# Shaping a minibinder against a peptidoglycan-binding domain

The starting design was an 89-residue helical minibinder that laid its second and third helices, and the loop between them, against a peptidoglycan-binding domain-containing protein from Alteromonadales.

Target sequence: MPAMKLIQSVGIGGVNKPDDVKAVQTALNSLLSLIVPTRKLTVDGRLGSRPENSKTVAAIKLFQSKVVNMVRPDGKIDPNGRTHRKINEKLASAAV

Starting binder sequence: MSKKEILLELYEEVLEEMEEYLEEMKESGESEEDITDFSTFVSFFKDTFEETKESIEEFESEEDLDDAFDFLLFQLENFEDYKEKVKKK

This is the structural model for those sequences.
């Protein structure tokens, strides 16, 4: 699967550009088997009105905990940060 | 009952069910990995509940409340899916 490209940060305290948010939602939907239990995210480019009630932020945190092995998931993906690189690692592994 | 009060009551009921199921997993001898995975999910849900209790007094729009209900429903569905997965093992 193609690598996820991010222009700016997504998540809690992120810049949250709609195209970046869509990219994260699309990437996480390709990796749902790694973040059970999580249903498919709507790819709408929005986090919602409050980050504590964001389905996308919750999925980011679960990925950070279970796949990145972060002790304190912060719910934020920085371009070329640990979470971004791990997502792309897993997308490459899922490629056929 | 107000929508805010309904939201918080539902959160409490769902959390109680999650905590009950976690105890049932421990009593039935489920794997340590499955128990840890579910415990982590419940911990994040509980954190969200605590944050929502504080922020709900600041909800100013119908969108804030709708998003909170949508999130709660999403997590409840994830919980039910998880129970089905464990049941099929």
């Amino acid at each position: 699967m193609p690598a996820m490209k991010l222009i700016q940060s997504v998540g809690i305290g992120g810049v949250n550009k709609p195209d970046d948010v869509k990219a994260v939602q699309t990437a996480l939907n390709s990796l749902l088997s790694l973040i059970v239990p999580t249903r498919k995210l709507t790819v709408d480019g929005r986090l919602g009105s409050r980050p504590e009630n964001s389905k996308t932020v919750a999925a980011i945190k679960l990925f950070q905990s279970k796949v990145v092995n972060m002790v304190r998931p912060d719910g934020k993906i920085d371009p070329n940060g640990r979470t971004h690189r791990k997502i792309n690692e897993k997308l490459a592994s899922a490629a056929v | 009952m107000s929508k805010k009060e309904i939201l918080l009551e539902l959160y409490e009921e769902v959390l109680e069910e999650m905590e009950e199921y976690l105890e049932e997993m421990k009593e039935s001898g489920e794997s340590e990995e499955d128990i840890t995975d579910f415990s982590t999910f419940v911990s994040f849900f509980k954190d969200t509940f605590e944050e929502t209790k504080e922020s709900i007094e600041e909800f100013e729009s119908e969108e804030d409340l709708d998003d909170a209900f949508d999130f709660l429903l999403f997590q409840l569905e994830n919980f039910e899916d998880y129970k089905e997965k464990v049941k099929k093992k």

Binder helix 2 lay along the target helix bearing Lys61, Leu62, Ser65 and Lys66. Helix 3 ran from the target loop around Ser49, past target Lys55, to a second target loop spanning Val36 to Arg39. All structures and binding effects described here were computed, and none was measured. Each round made substitutions in the best binder so far, called the incumbent.

## Helix 1 and the start of helix 3

Round 1 made Glu12→Asn in helix 1, where the glutamate had no lasting contact with the target. Predicted binding resembled that of the incumbent, so the starting design stayed. The asparagine made no lasting contact either, as expected away from the interface.

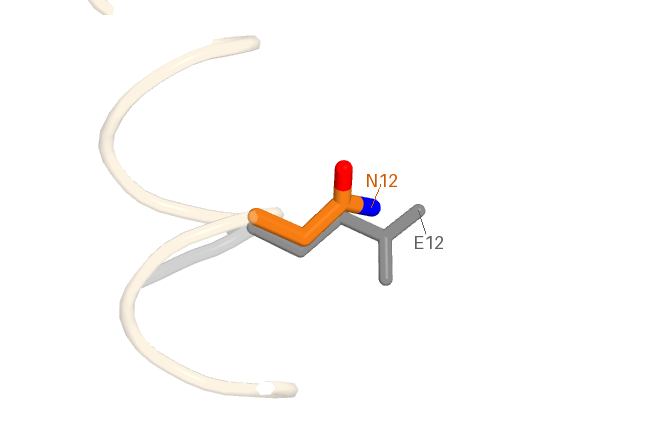
Glu12→Asn, with the old side chain in gray and the new one in orange; target residues, blue in these close-ups, are too distant to appear. Only one of the repeated predictions is pictured each time, with dashes for its possible hydrogen bonds; the text counts only contacts that most of the models share.

Round 2 made Asp67→Glu in helix 3. The aspartate had hydrogen-bonded to target Ser49, including its backbone. The variant was predicted to stick better and became the incumbent. Glu67 kept those bonds and also packed against target Gly48 and Ser49. Its extra methylene probably let it settle against the loop while retaining a carboxylate to accept hydrogen bonds.

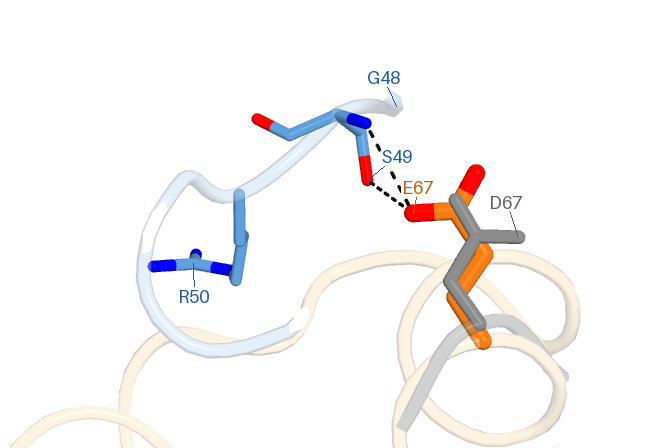
Asp67→Glu beside target Gly48, Ser49 and Arg50.

## Aromatic and polar positions across the binding face

Round 3 combined Phe71→Leu and Phe74→His in helix 3. Phe71 had rested on target Asn53, Ser54, Lys55 and Ala58, and Phe74 on target Arg39 and Lys55. The variant performed far worse in the prediction and was dropped. His74 kept its partners, but Leu71 lost Ser54 and Ala58, and helix 2 contacts rearranged. Smaller side chains may have covered this surface less well, though neither substitution could be blamed separately.

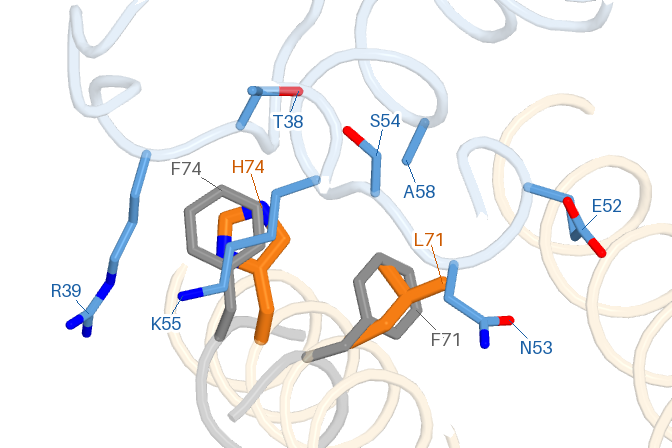
Phe71→Leu and Phe74→His near target Arg39, Asn53, Ser54, Lys55 and Ala58.

Round 4 brought together Phe41→Met, Phe59→Ile and Asn78→Ile. Phe41 had touched target Pro37, and Phe59 target Arg50. Asn78 had packed against target Pro37 and Thr38 and hydrogen-bonded to the Arg39 backbone. The variant was predicted to be a far worse binder and was discarded. It had no reliable placement on the target, so the costs of removing the rings and the amide could not be separated.

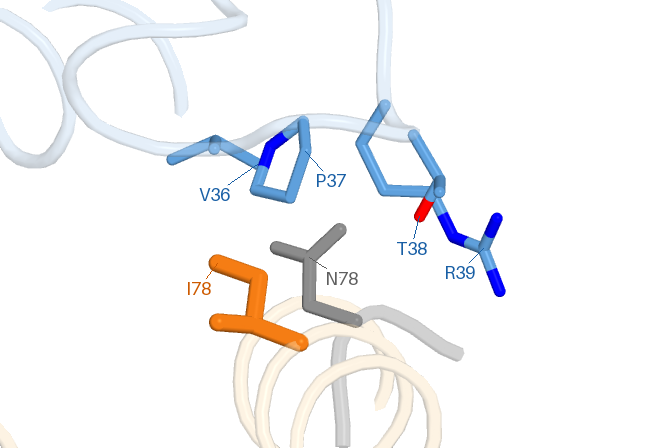
Asn78→Ile beside target Val36, Pro37, Thr38 and Arg39.

Round 5 paired Glu67→Arg with Glu77→Asp. Glu67 had held target Gly48 and Ser49, while Glu77 formed a salt bridge with target Arg39. Predicted binding trailed that of the incumbent, which remained. Asp77 preserved the salt bridge, but Arg67 lost the Ser49 hydrogen bonds and put positive charge near target Arg46. That made position 67 the likelier cause.

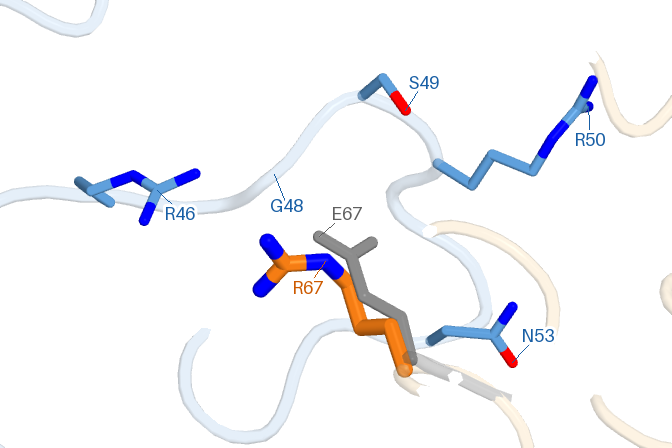
Glu67→Arg near target Arg46, Gly48 and Ser49.

## Helix 2 and the helices beside it

Round 6 made Thr40→Leu in helix 2, where threonine had only grazed target Leu62 and Ser65. The variant was expected to stick about as well as the incumbent and was not kept. Leu40 packed against both residues and target Lys66, but binder Asp37 lost its packing on that lysine. The gain and loss may have cancelled.

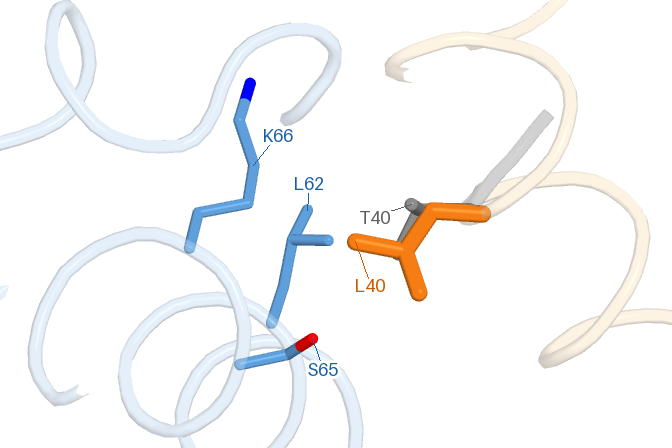
Thr40→Leu facing target Leu62, Ser65 and Lys66.

Round 7 combined Phe74→Met and Tyr82→Ile. Phe74 had lain against target Arg39 and Lys55, and Tyr82, farther along helix 3, against target Val36 and Pro37. The variant performed far worse in the model and was set aside. No dependable pose emerged. Both substitutions removed flat rings, perhaps surfaces that flexible or branched chains could not replace.

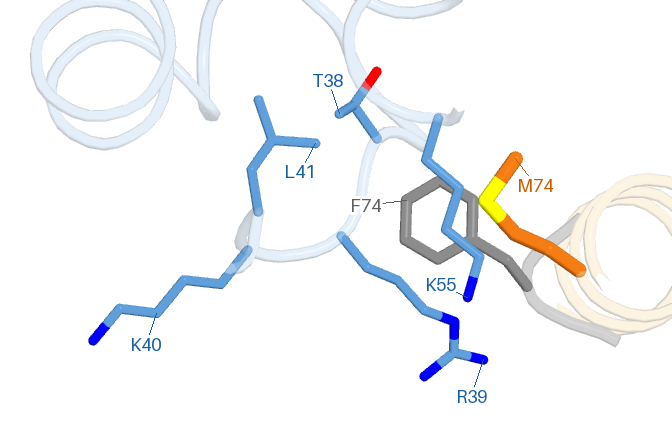
Phe74→Met near target Thr38, Arg39 and Lys55.

Round 8 made Tyr11→Val, Phe41→Lys and Ser55→Asp. Tyr11 had brushed target Asn53, Phe41 had rested on target Pro37, and binder Ser55 had hydrogen-bonded to target Glu52. The variant was modelled as a far worse binder and went no further. Its placement was uncertain. An aspartate facing a glutamate, a charge replacing a ring, or a smaller residue in helix 1 could each have contributed.

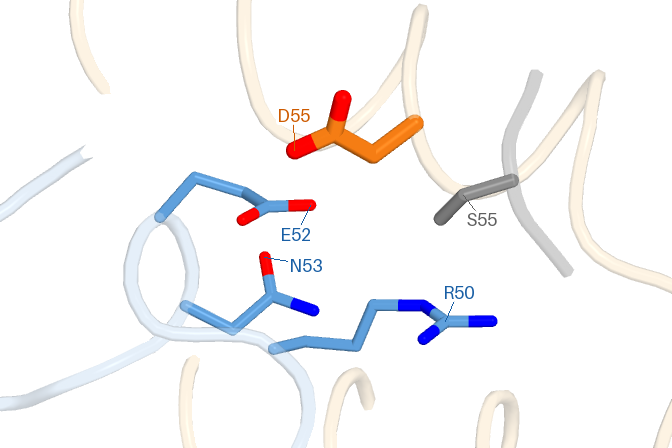
Ser55→Asp near target Arg50, Glu52 and Asn53.

## Helix 3 and its target partners

Round 9 made Glu67→Leu, replacing the residue that packed on target Gly48 and hydrogen-bonded to target Ser49. Predicted binding fell below that of the incumbent, so glutamate stayed. Leu67 merely skimmed target Gly48 and Asn53, and binder Ser55 lost its bond to target Glu52. Leucine, like arginine, lacks a side-chain hydrogen-bond acceptor, which this site appeared to want.

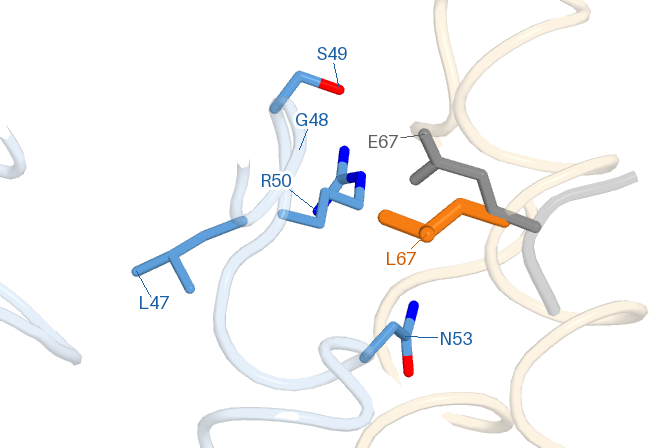
Glu67→Leu beside target Gly48, Ser49 and Asn53.

Round 10 made Phe74→Ile alone, at the contact with target Arg39 and Lys55. The variant was predicted to stick far worse and was dropped. It could not be placed with confidence. Isoleucine is hydrophobic too, so the result suggested that the ring's shape and reach mattered. Aromatic faces pack well against the long side chains of arginine and lysine.

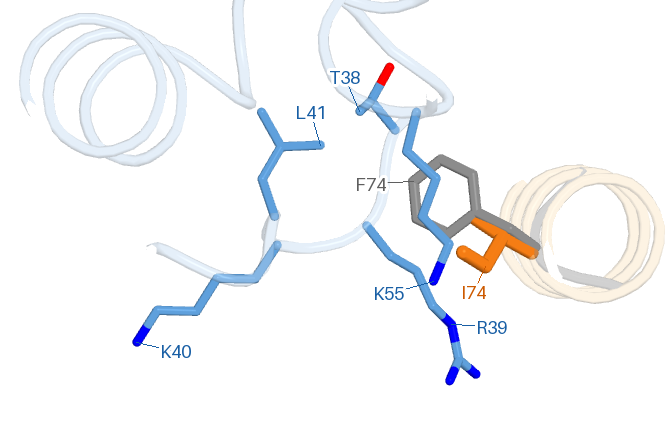
Phe74→Ile, laid onto the earlier design's pose, near target Arg39 and Lys55.

Round 11 paired Phe44→Met with Phe74→Leu. Phe44, in helix 2, had packed against target Lys61, Leu62 and Ser65, and Phe74 against target Arg39 and Lys55. The computed performance was far worse, and the incumbent remained. Again there was no trustworthy pose. Losing the ring at 74 might have been enough, leaving the effect of Met44 unknown.

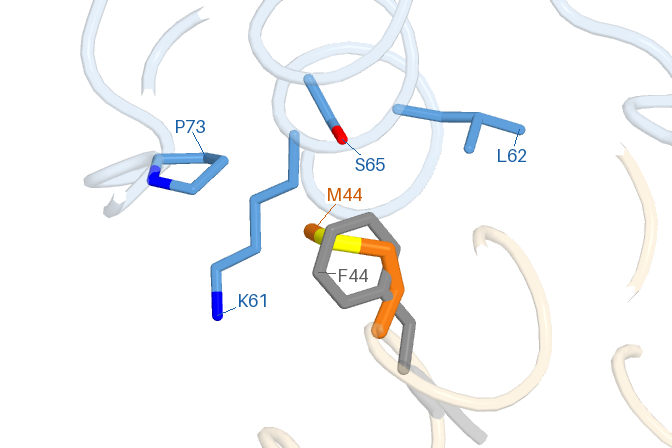
Phe44→Met near target Lys61, Leu62, Ser65 and Pro73.

Round 12 made Asn78→Asp, where the amide had hydrogen-bonded to the backbone of target Arg39 and packed on target Pro37 and Thr38. The variant was predicted to be a far worse binder and was discarded. Asp78 gained a salt bridge with Arg39 but lost the backbone bond and Thr38. Binder Phe41 also left Pro37, and binder Tyr82 left target Val36. The neutral amide probably positioned this loop in a way that charge attraction could not.

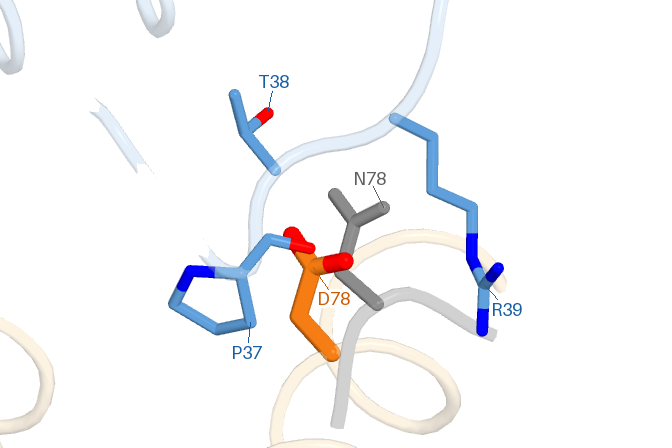
Asn78→Asp beside target Pro37, Thr38 and Arg39.

Round 13 made Phe74→Thr at the position touching target Arg39 and Lys55. Modelled binding trailed the incumbent's by a wide margin, so phenylalanine stayed. Thr74 retained Lys55 but lost Arg39, apparently too short to span the two.

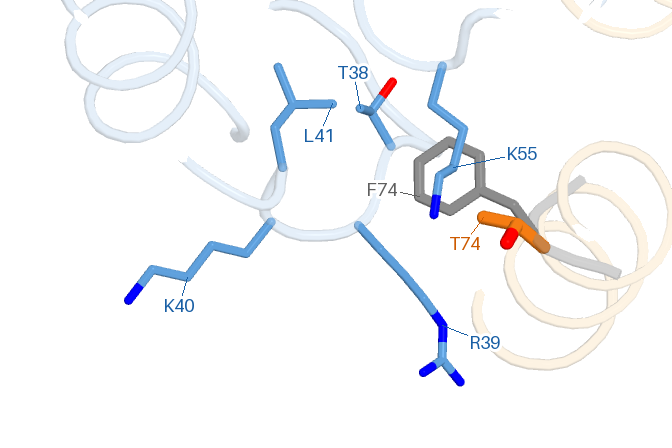
Phe74→Thr near target Arg39 and Lys55.

Round 14 made Ala68→Arg, where alanine had lightly touched target Asn53. The variant was expected to stick far worse and was not kept. Arg68 packed on Asn53, but binder Asp64 lost its salt bridge with target Arg50, binder Ser55 its bond to target Glu52, and binder Phe44 its contact with target Ser65. The bulky side chain may have pushed the partners out of register.

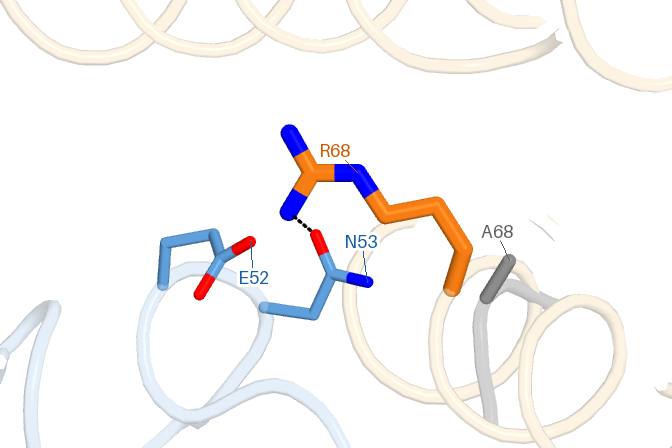
Ala68→Arg beside target Glu52 and Asn53.

Round 15 made Asp70→Pro, replacing a salt-bridge partner of target Lys55. The variant performed worse in the prediction and was dropped. Pro70 scarcely reached the lysine, although binder Asn78 gained a bond to the backbone of target Pro37. The lost charge pair and proline's tendency to distort helices were both plausible causes.

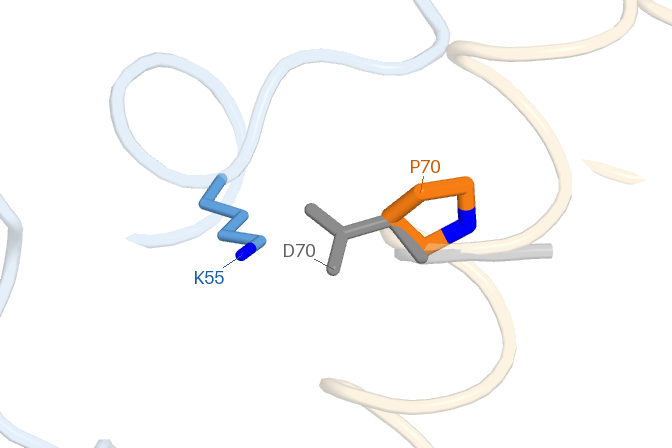
Asp70→Pro beside target Lys55.

Round 16 combined Thr40→Ile and Phe74→Tyr. Thr40 had grazed target Leu62 and Ser65, and Phe74 had packed on target Arg39 and Lys55. The variant was predicted to be a better binder and became the incumbent. Ile40 packed on target Lys66. Tyr74 kept the ring's contacts and added a hydrogen bond to the Arg39 backbone. That bond was a plausible source of the gain, but neither substitution was tested alone.

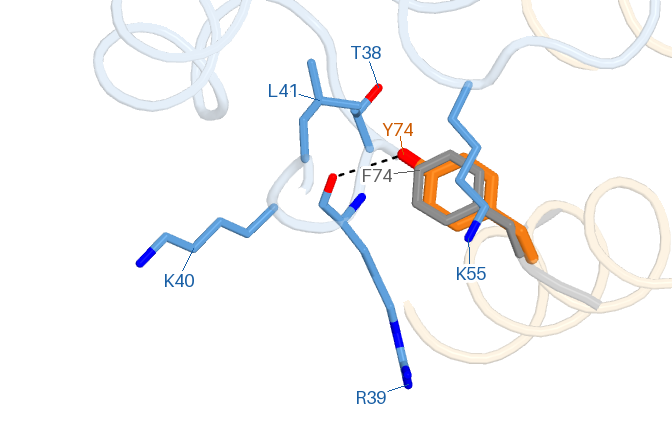
Phe74→Tyr near target Thr38, Arg39 and Lys55.

## The connecting loop and helix 2

Round 17 made Phe59→Trp in the binder's loop, where phenylalanine had rested on target Arg50. Predicted binding surpassed that of the incumbent, and the substitution was carried forward. Trp59 covered target Glu52 and Asn53 as well as Arg50. Nearby, binder Thr48 replaced binder Glu51 against Glu52, while Glu51 formed a salt bridge with target Lys61. Binder Asp64 gained a backbone hydrogen bond with Asn53. The larger ring probably seated this whole region more snugly.

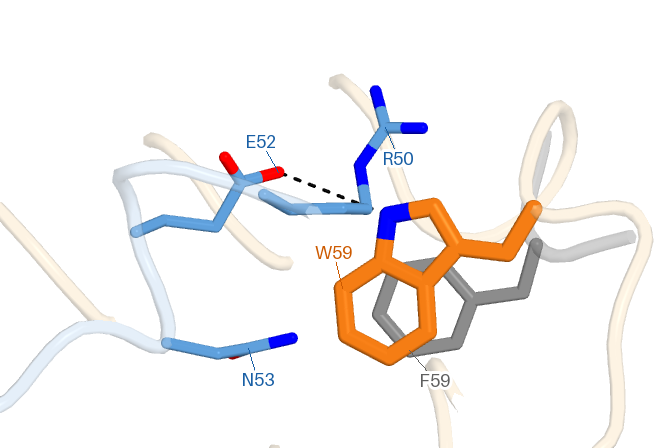
Phe59→Trp beside target Arg50, Glu52 and Asn53.

Round 18 made Thr48→Ser in helix 2, where threonine had packed on target Glu52. The variant was predicted to stick about as well as the incumbent, which stayed. Ser48 hardly reached Glu52, and binder Glu51 moved against that like-charged residue. These shifts apparently mattered little.

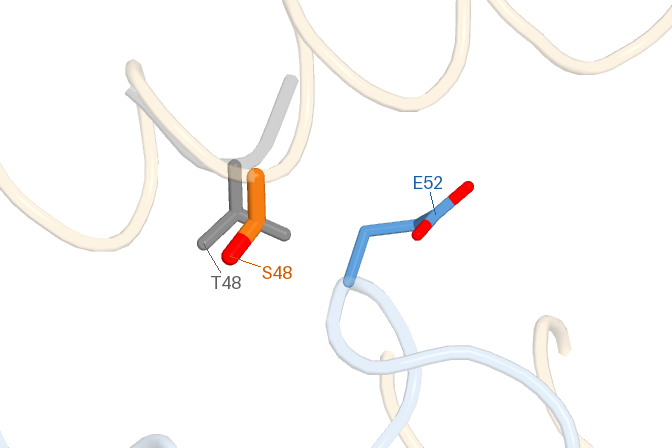
Thr48→Ser beside target Glu52.

Round 19 combined Phe44→Met, Asp47→Asn and Tyr82→Trp. Phe44 had touched target Lys61, Leu62, Ser65 and Pro73, Asp47 had no persistent contact, and Tyr82 had rested on target Val36 and Pro37. The variant performed better in the prediction and became the incumbent. Met44 retained only Lys61, Asn47 still had no steady partner, and Trp82 kept tyrosine's partners. These contacts did not explain the gain, and no substitution could take individual credit. The tolerance of Met44 here did point toward Leu74 as the problem in round 11.

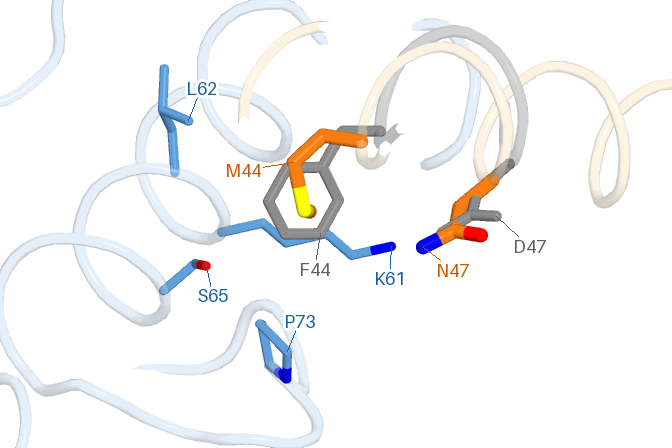
Phe44→Met and Asp47→Asn near target Lys61, Leu62, Ser65 and Pro73.

## What this target wants

The round 19 design was the best overall, with a confidently modelled interface and far better predicted binding than the start. It carried Thr40→Ile, Phe44→Met, Asp47→Asn, Phe59→Trp, Asp67→Glu, Phe74→Tyr and Tyr82→Trp.

Final binder sequence: MSKKEILLELYEEVLEEMEEYLEEMKESGESEEDITDFSIFVSMFKNTFEETKESIEEWESEEDLDEAFDFLLYQLENFEDWKEKVKKK

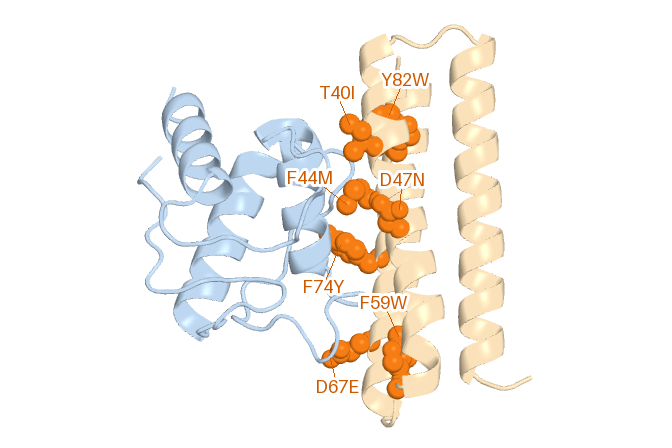
The final complex, with the target in pale blue, the binder in pale orange and side chains that differ from the start as orange spheres.

The predictions favored an interface carried largely by helix 3 and the loop before it. They preferred phenylalanine or tyrosine at binder position 74 against target Arg39 and Lys55, and tryptophan at 59 across target Arg50, Glu52 and Asn53. Rings at binder positions 41, 71 and 82 also belonged to the favored design, though these positions were never varied alone.

Among polar contacts, the predictions favored glutamate at binder position 67 for target Ser49, asparagine at 78 for the target Arg39 backbone, and aspartate at 70 for target Lys55. Binder acids at 37, 51, 64, 77 and 81 paired with other target lysines and arginines. Positions 12, 40, 44 and 48 tolerated some change.

The predictions argued against aliphatic or small residues at binder position 74, leucine or arginine at 67, arginine in place of the small Ala68, proline at 70 and aspartate at 78. Although the target surface was rich in positive charge, a new salt bridge did not make up for lost backbone bonding and packing.